Q: The target is a DUF2442 domain-containing protein from Pseudomonadota: MPPWKALELDWEVVEARVLAHGVFKVKFADGLEGVVRFAPSAYRGVFAKLRDPAEFNKLYVNDYFVTWPGELDLAPDAMHHFIKESGEWLLQ

The starting binder is a nanobody, numbered sequentially rather than by an antibody scheme: QVQLQESGGGLVQAGGSLRLSCAVSGISVSLANLYWYRQAPGKQRELVAIIASSGRTEYADSAKGRFTISRDNTKNTVYLQMDNLKPEDTAVYYCNAHFGPLSYWGQGTQVTVSS

Computed backbone of the complex, before any changes:
């Protein structure tokens, strides 16, 4: 795989939808789809507020990033990488 | 926590050069993927250049041959050297870092290229 392919914009997020507390589905510009899942241990630091389902449900797509209010942006390249390898990204 | 601070913007005449800096604290630039984006008034933010944690670089077509992204791991700083500037390059330039699960943004620095 060419090195530049690992860095290109196919990881731009085009759609995200909450499935359950701590679980959302995502679709990327290249057509890849998958699930992001929060383990109980992930609700710490900047993610602590997401332990509240009402806060978790506020996620949205902003300029091709999954984000929550307060500038809490997930890294879409990491998300794409793990979803491509195993169908999901488990945040721990 | 993690902070990114851009500097080096300003007013320059077409054909001129500027060097932007992004000072990073809270993470090591050698362990992150770093990006320069820009946003002109009324337009979507667009990717300009990438430097991966490995040191590999990639450029948007509009930047190839004129812009160079680089980093200095000892100063924990990423640079964008911009040569042969054109009025179309006028924008706010943003530094962006992806580290672990999160994406971090700087506040931006204005670049204005006069004809």
């Amino acid at each position: 795989m060419p090195p530049w392919k690992a860095l290109e914009l196919d990881w731009e997020v085009v759609e995200a939808r909450v499935l359950a507390h701590g679980v959302f589905k995502v679709k990327f510009a290249d057509g890849l789809e998958g699930v992001v899942r929060f383990a109980p241990s992930a609700y710490r630091g900047v993610f602590a507020k997401l332990r509240d389902p009402a806060e978790f449900n506020k996620l949205y797509v902003n300029d091709y990033f999954v984000t929550w209010p307060g500038e809490l942006d997930l890294a879409p390249d990491a998300m794409h990488h793990f979803i491509k390898e195993s169908g999901e990204w488990l945040l721990q | 926590q993690v902070q990114l601070q851009e500097s080096g913007g300003g007013l320059v005449q077409a054909g001129g050069s500027l060097r932007l800096s992004c000072a990073v604290s809270g993470i090591s630039v050698s362990l992150a993927n770093l990006y320069w984006y820009r946003q002109a008034p009324g337009k979507q933010r667009e990717l300009v250049a990438i430097i991966a944690s490995s040191g590999r670089t990639e450029y948007a077509d509009s930047a190839k041959g004129r812009f160079t992204i680089s980093r200095d791991n000892t100063k924990n700083t990423v640079y964008l050297q911009m040569d042969n500037l054109k009025p179309e390059d006028t924008a706010v330039y943003y530094c962006n870092a992806h580290f672990g699960p999160l994406s971090y943004w700087g506040q931006g620095t204005q670049v204005t290229v006069s004809s």

A: All structures and outcomes here are computed predictions, with no experimental check.

Q: The first trial changes the binder's CDR3 with L102I+S103T. What happens?

A: L102 rests against target F47, while S103 touches target F65 and D73 and makes a backbone-to-backbone hydrogen bond with D73. Predicted binding is far weaker, so the starting design remains the incumbent. The variant cannot be placed reliably. Both new side chains branch close to the backbone and may crowd this stretch, but their effects cannot be separated.

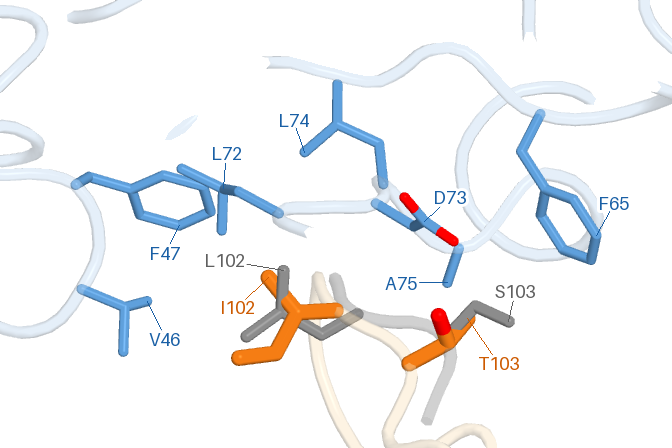
L102I+S103T near target F47, F65 and D73, with old side chains gray, new ones orange and target residues blue. Only one of the repeated predictions is pictured each time, with dashes for its possible hydrogen bonds; some don't hold up in repeat predictions, and the text doesn't count them.

Q: What about A52L+L102F+S103G?

A: A52, in CDR2, has no consistent partner; L102 meets target F47, and S103 meets target F65 and D73. This ranks worse and is dropped. Its binding geometry is uncertain. Phenylalanine may be too bulky, or glycine may loosen the backbone that pairs with the target.

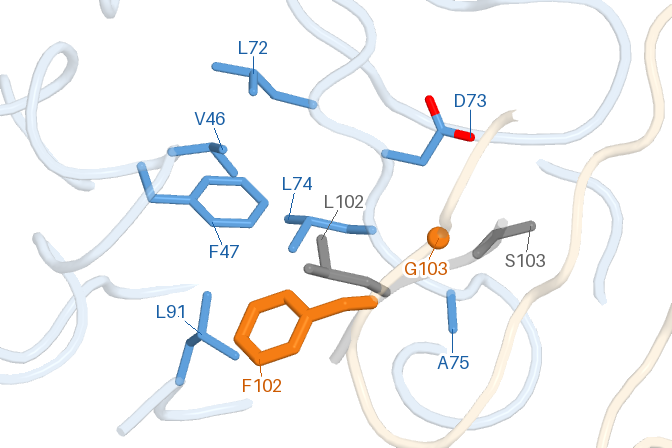
L102F+S103G beside target F47, L72 and D73.

Q: How does I50N+S103A fare?

A: I50, in CDR2, lies against target L7, and S103 against target F65 and D73. Predicted affinity increases, making this the incumbent. N50 only grazes L7. A103 gives up packing against D73 but keeps that backbone bond and the F65 contact. The serine hydroxyl thus seems dispensable, though the contacts do not explain the gain.

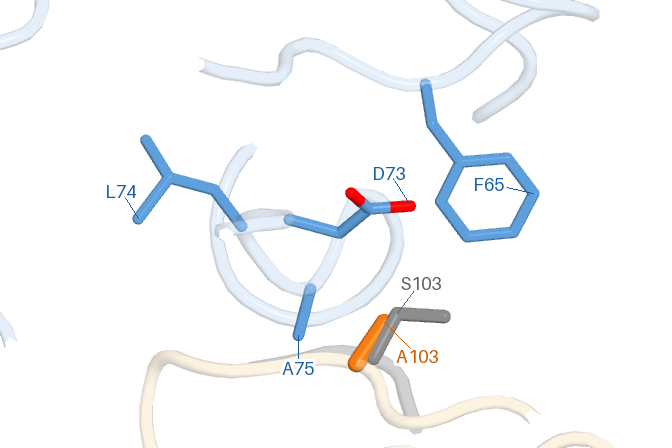
S103A with target F65 and D73.

Q: What does H98Y+A103R do to CDR3?

A: H98 nestles among target W11, F65, A75, P76 and D77, hydrogen bonding to D77, while A103 sits on F65 and pairs with the target backbone at D73. The variant ranks far worse and is discarded. No dependable complex emerges. Both replacements are larger, so they may overfill a closely fitted site.

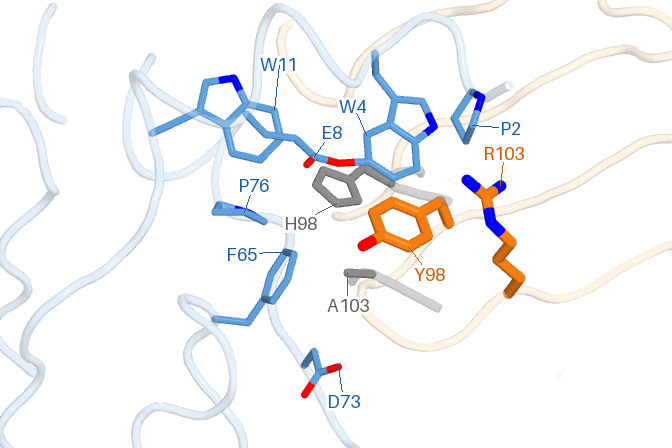
H98Y+A103R near target W11, F65, D73 and P76.

Q: And A52P+A103S?

A: A52 has no stable contact, and A103 has its F65 packing and D73 backbone bond on the target. Predicted binding is about the same, so the incumbent stays. P52 finds no partner either, and S103 regains packing against D73. Position 103 appears to accept either small residue.

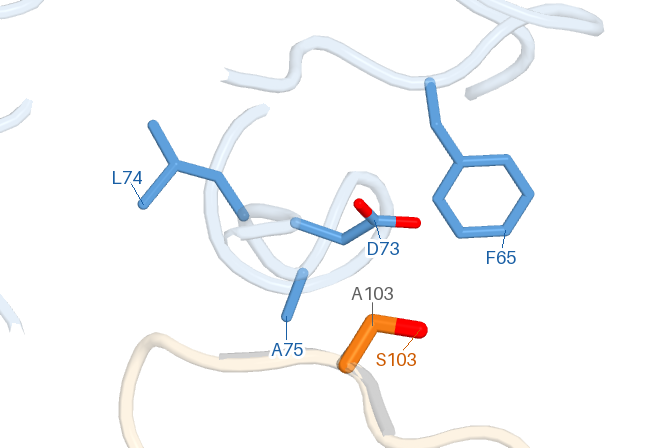
A103S next to target F65 and D73.

Q: What follows from N96D+L102D?

A: In CDR3, N96 brushes target F65 and L102 leans on target F47. Predicted affinity decreases sharply, and neither change is kept. There is no trustworthy arrangement to inspect, but aspartate beside an aromatic ring would plausibly lose water without finding a compensating partner.

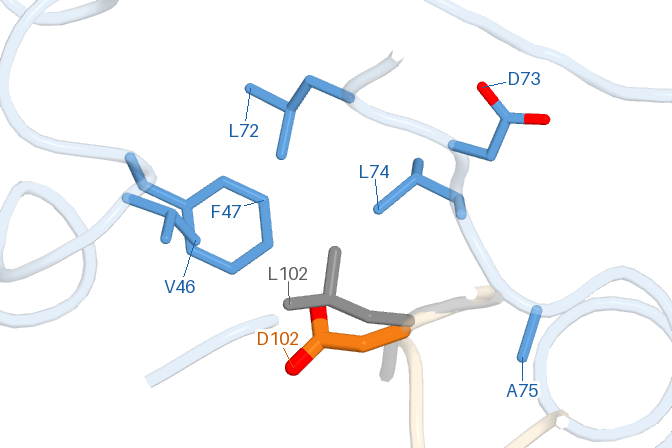
L102D, overlaid on the incumbent's pose, near target V46, F47 and L72.

Q: How about Y35L+A52Y?

A: Y35, in CDR1, contacts target W11 and hydrogen bonds to target D77; A52 has no regular partner. Predicted binding is stronger, and both changes join the incumbent. L35 keeps the W11 packing without the D77 bond, while Y52 hydrogen bonds to W11. Binder E58 also gains packing against target L9, and binder L47 loses it against target L7. A better fit around the tryptophan may outweigh the losses, though neither change is tested alone.

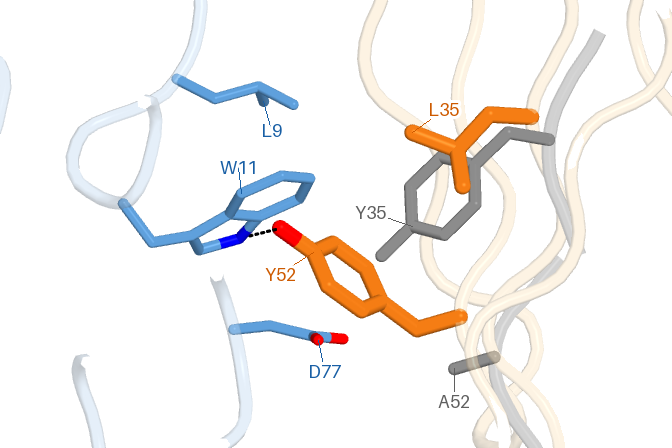
Y35L+A52Y with target L9, W11 and D77.

Q: What comes of Y52S+A103Y?

A: Y52 bonds to target W11, and A103 lies against target F65 while pairing with target D73. This ranks far worse, leaving the incumbent in place. The binder's placement is unresolved. Serine may be too short to reach W11, and tyrosine may not fit where alanine does.

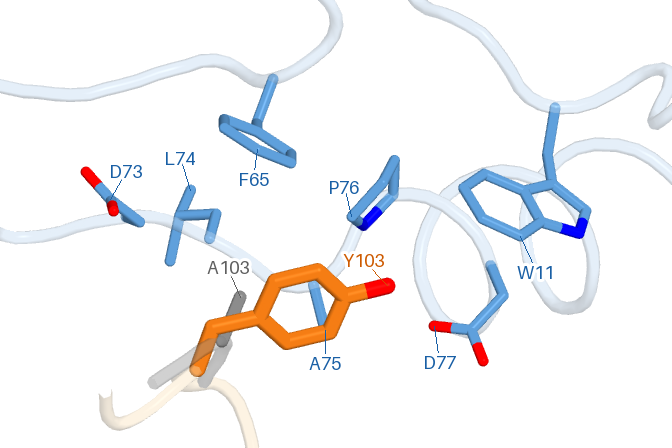
A103Y among target F65, D73 and A75.

Q: And H98N+A103R?

A: H98 bonds to target D77 amid W11, F65, A75 and P76, and A103 adjoins target F65 and D73. Predicted binding is much weaker, so the pair is dropped. No clear binding mode appears. Arginine at 103 accompanies both histidine replacements, so it could account for both losses; the case for keeping H98 rests mainly on its contacts.

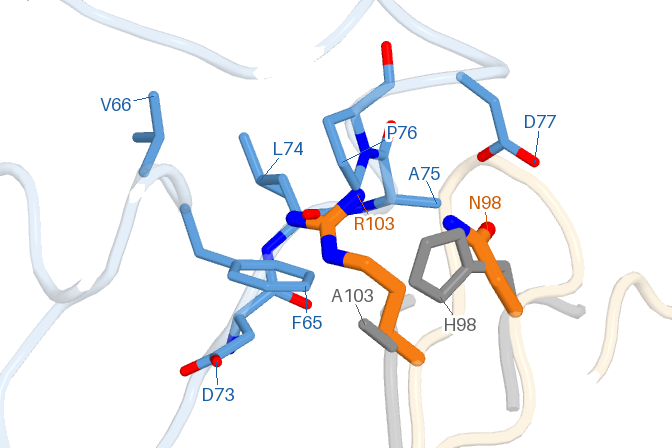
H98N+A103R, superimposed on the incumbent's pose, near target F65, D73 and D77.

Q: Where does A32L+N50I+P101G land?

A: A32, in CDR1, has no lasting contact, and N50 now skims target L9 and W11. P101, in CDR3, rests on target W89 and shares a backbone hydrogen bond with target A75. Predicted affinity decreases greatly, and the incumbent stands. L32 remains unengaged, I50 grazes W11, and G101 keeps the A75 bond but loses W89. The binder also shifts, losing its Y52 bond to W11 and its E58 packing against L9. Removing proline's ring may cost both packing and rigidity.

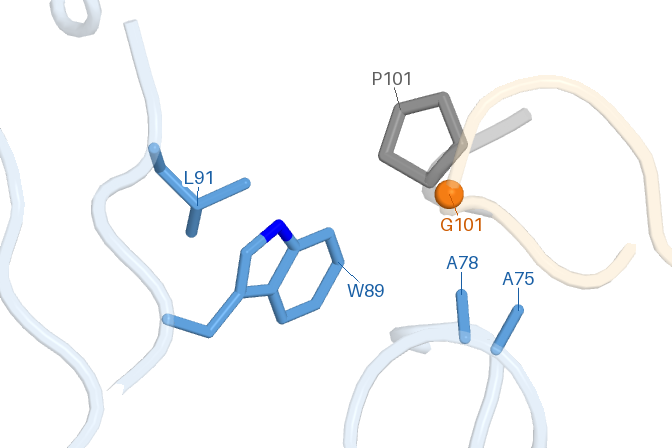
P101G near target A75, W89 and L91.

Q: What is the result of E58Y+L102M?

A: E58, in CDR2, sits against target L9, and L102 against target F47. The design ranks worse and is set aside. Yet Y58 packs against target E8 and L9 and hydrogen bonds to E8, including its backbone, while M102 reaches target V46, F47 and L72. These richer contacts do not explain the loss.

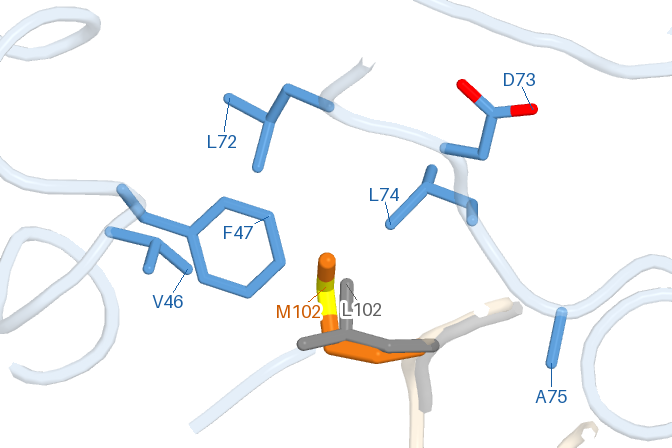
L102M beside target V46, F47 and L72.

Q: How does Y52N+N96D+G100S compare?

A: Y52 bonds to target W11, N96 skims target F65, and G100, in CDR3, lightly meets target A75 and A78. Predicted binding is weaker, so nothing carries forward. N52 and D96 have no steady partners, and S100 adds only a glancing contact with target W89. Binder Q44 and R45 lose packing against target D63, although R45 gains a backbone bond to target Y64 and binder L47 regains target L7. The losses at W11 and D63 may outweigh those gains.

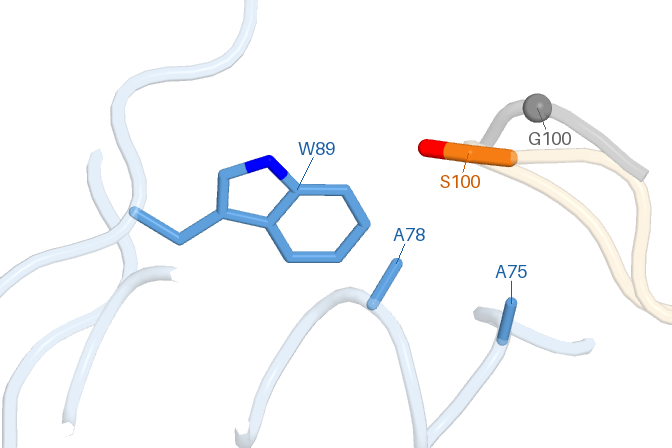
G100S with target A75, A78 and W89.

Q: What about N33Y+P101A+A103S?

A: N33, in CDR1, hydrogen bonds to target D77; P101 engages target A75 and W89, and A103 target F65 and D73. This ranks far worse and is not kept. The complex is too uncertain to interpret. Since serine at 103 is tolerated in other designs, the likelier causes are a bulky ring at 33 or reduced packing at 101.

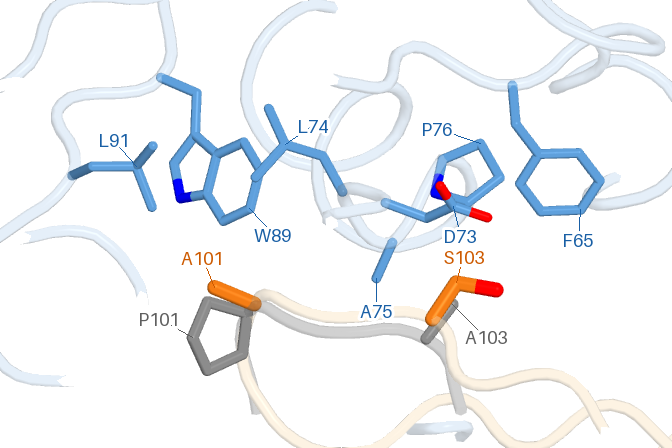
P101A+A103S near target F65, D73, A75 and W89.

Q: What happens with Y59W+N96D?

A: Y59, in CDR2, just reaches target E8, as N96 does target F65. There is a large decrease in predicted affinity, and the incumbent holds. W59 grazes target L7, and D96 hydrogen bonds to target Y64. Binder E46 gains packing with target W4 and A6, and binder L47 with L7, while binder Q44 loses it with target D63. The contacts offer no clear explanation, but every variant carrying N96D ranks worse, hinting that a negative charge there is costly.

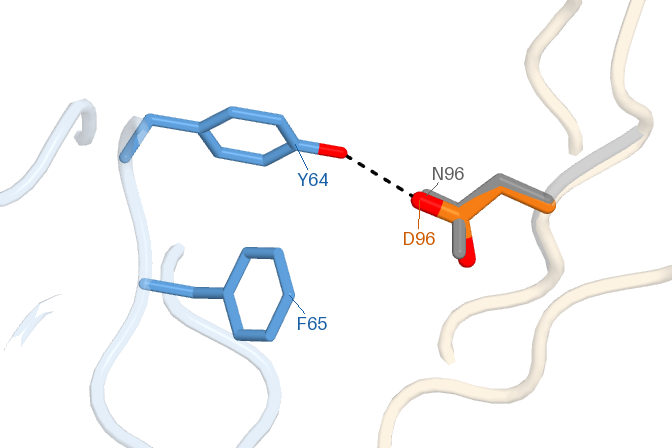
N96D next to target Y64 and F65.

Q: And S53T+R56G+P101K?

A: S53 and R56, in CDR2, make no persistent contact, while P101 meets target A75 and W89. Predicted binding is far weaker, and the changes are dropped. No reliable placement results. Lysine's charge may suit the nonpolar surface around W89 poorly, or the other changes may disturb CDR2.

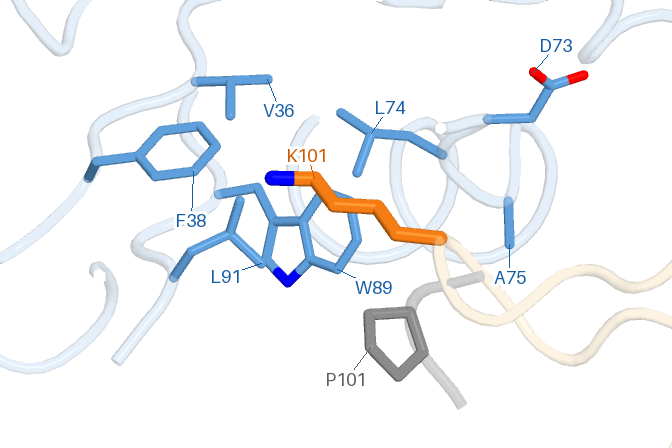
P101K, overlaid on the incumbent's pose, near target A75, W89 and L91.

Q: What does N50M+Y59N+P101Q give?

A: N50 brushes target L9 and W11, Y59 grazes target E8, and P101 pairs with target A75 and rests on target W89. It ranks better and becomes the incumbent. M50 packs against W11, N59 skims target L7, and Q101 keeps the A75 bond while spanning target W89 and L91. In the binder's framework, R38 and E46 gain packing against target W4, and E46 against target A6. Binder Y52 loses its W11 bond and binder E58 its L9 contact, but binder D61 no longer sits near the like-charged E8. Longer, uncharged side chains at 50 and 101 may cover the tryptophans better, though no single change can take the credit.

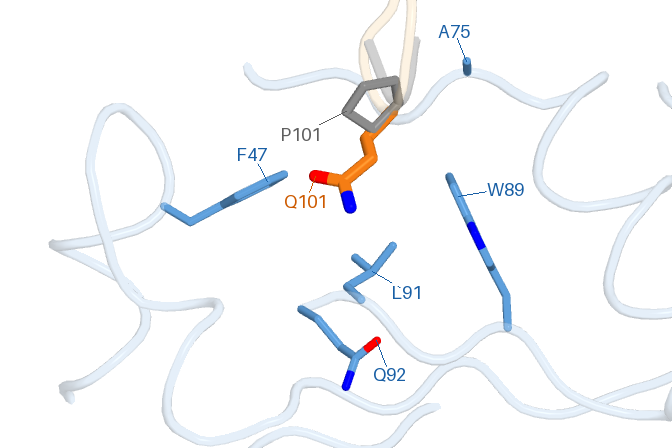
P101Q with target A75, W89 and L91.

Q: Which design is best overall?

A: This incumbent, which ranks far better than the start and has a confidently predicted interface. It carries Y35L+I50M+A52Y+Y59N+P101Q+S103A: QVQLQESGGGLVQAGGSLRLSCAVSGISVSLANLLWYRQAPGKQRELVAMIYSSGRTENADSAKGRFTISRDNTKNTVYLQMDNLKPEDTAVYYCNAHFGQLAYWGQGTQVTVSS

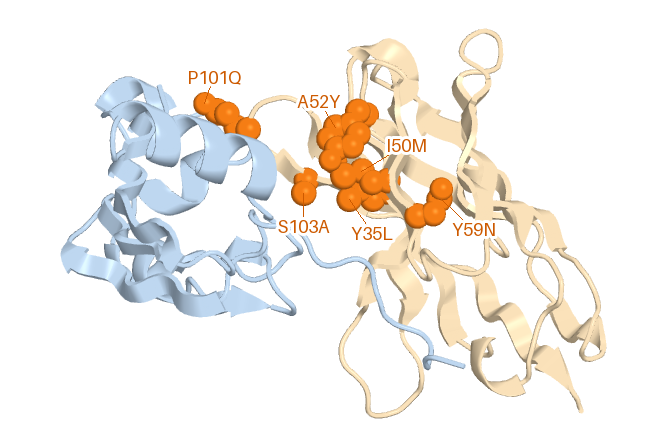
The final complex, with the target pale blue, the binder pale orange and side chains that differ from the start as orange spheres.

Q: So what does this target want from a binder?

A: The predictions favor a CDR3 that pairs backbone to backbone with target A75 and D73, through binder positions 101 and 103. They favor a small residue at 103, alanine or serine, leucine at 102 against target F47, and glutamine or proline at 101 against target W89. Binder H98 and N33 supply hydrogen bonds to target D77, while the binder's nonpolar L35 and M50 cover target W11.

The framework shares the modelled interface. Its aromatic Y37 and W105 meet target F65, its R45 forms a salt bridge with target D63, and residues including R38, E46, L47 and D61 hold the target's W4 to L7 stretch.

The predictions disfavor bulky residues at 103, aspartate at 96 or 102, replacing N33, H98 or L102, and glycine, alanine or lysine at 101. Each warning comes from combined changes, so it remains an inference. Extra contacts alone do not ensure stronger predicted binding.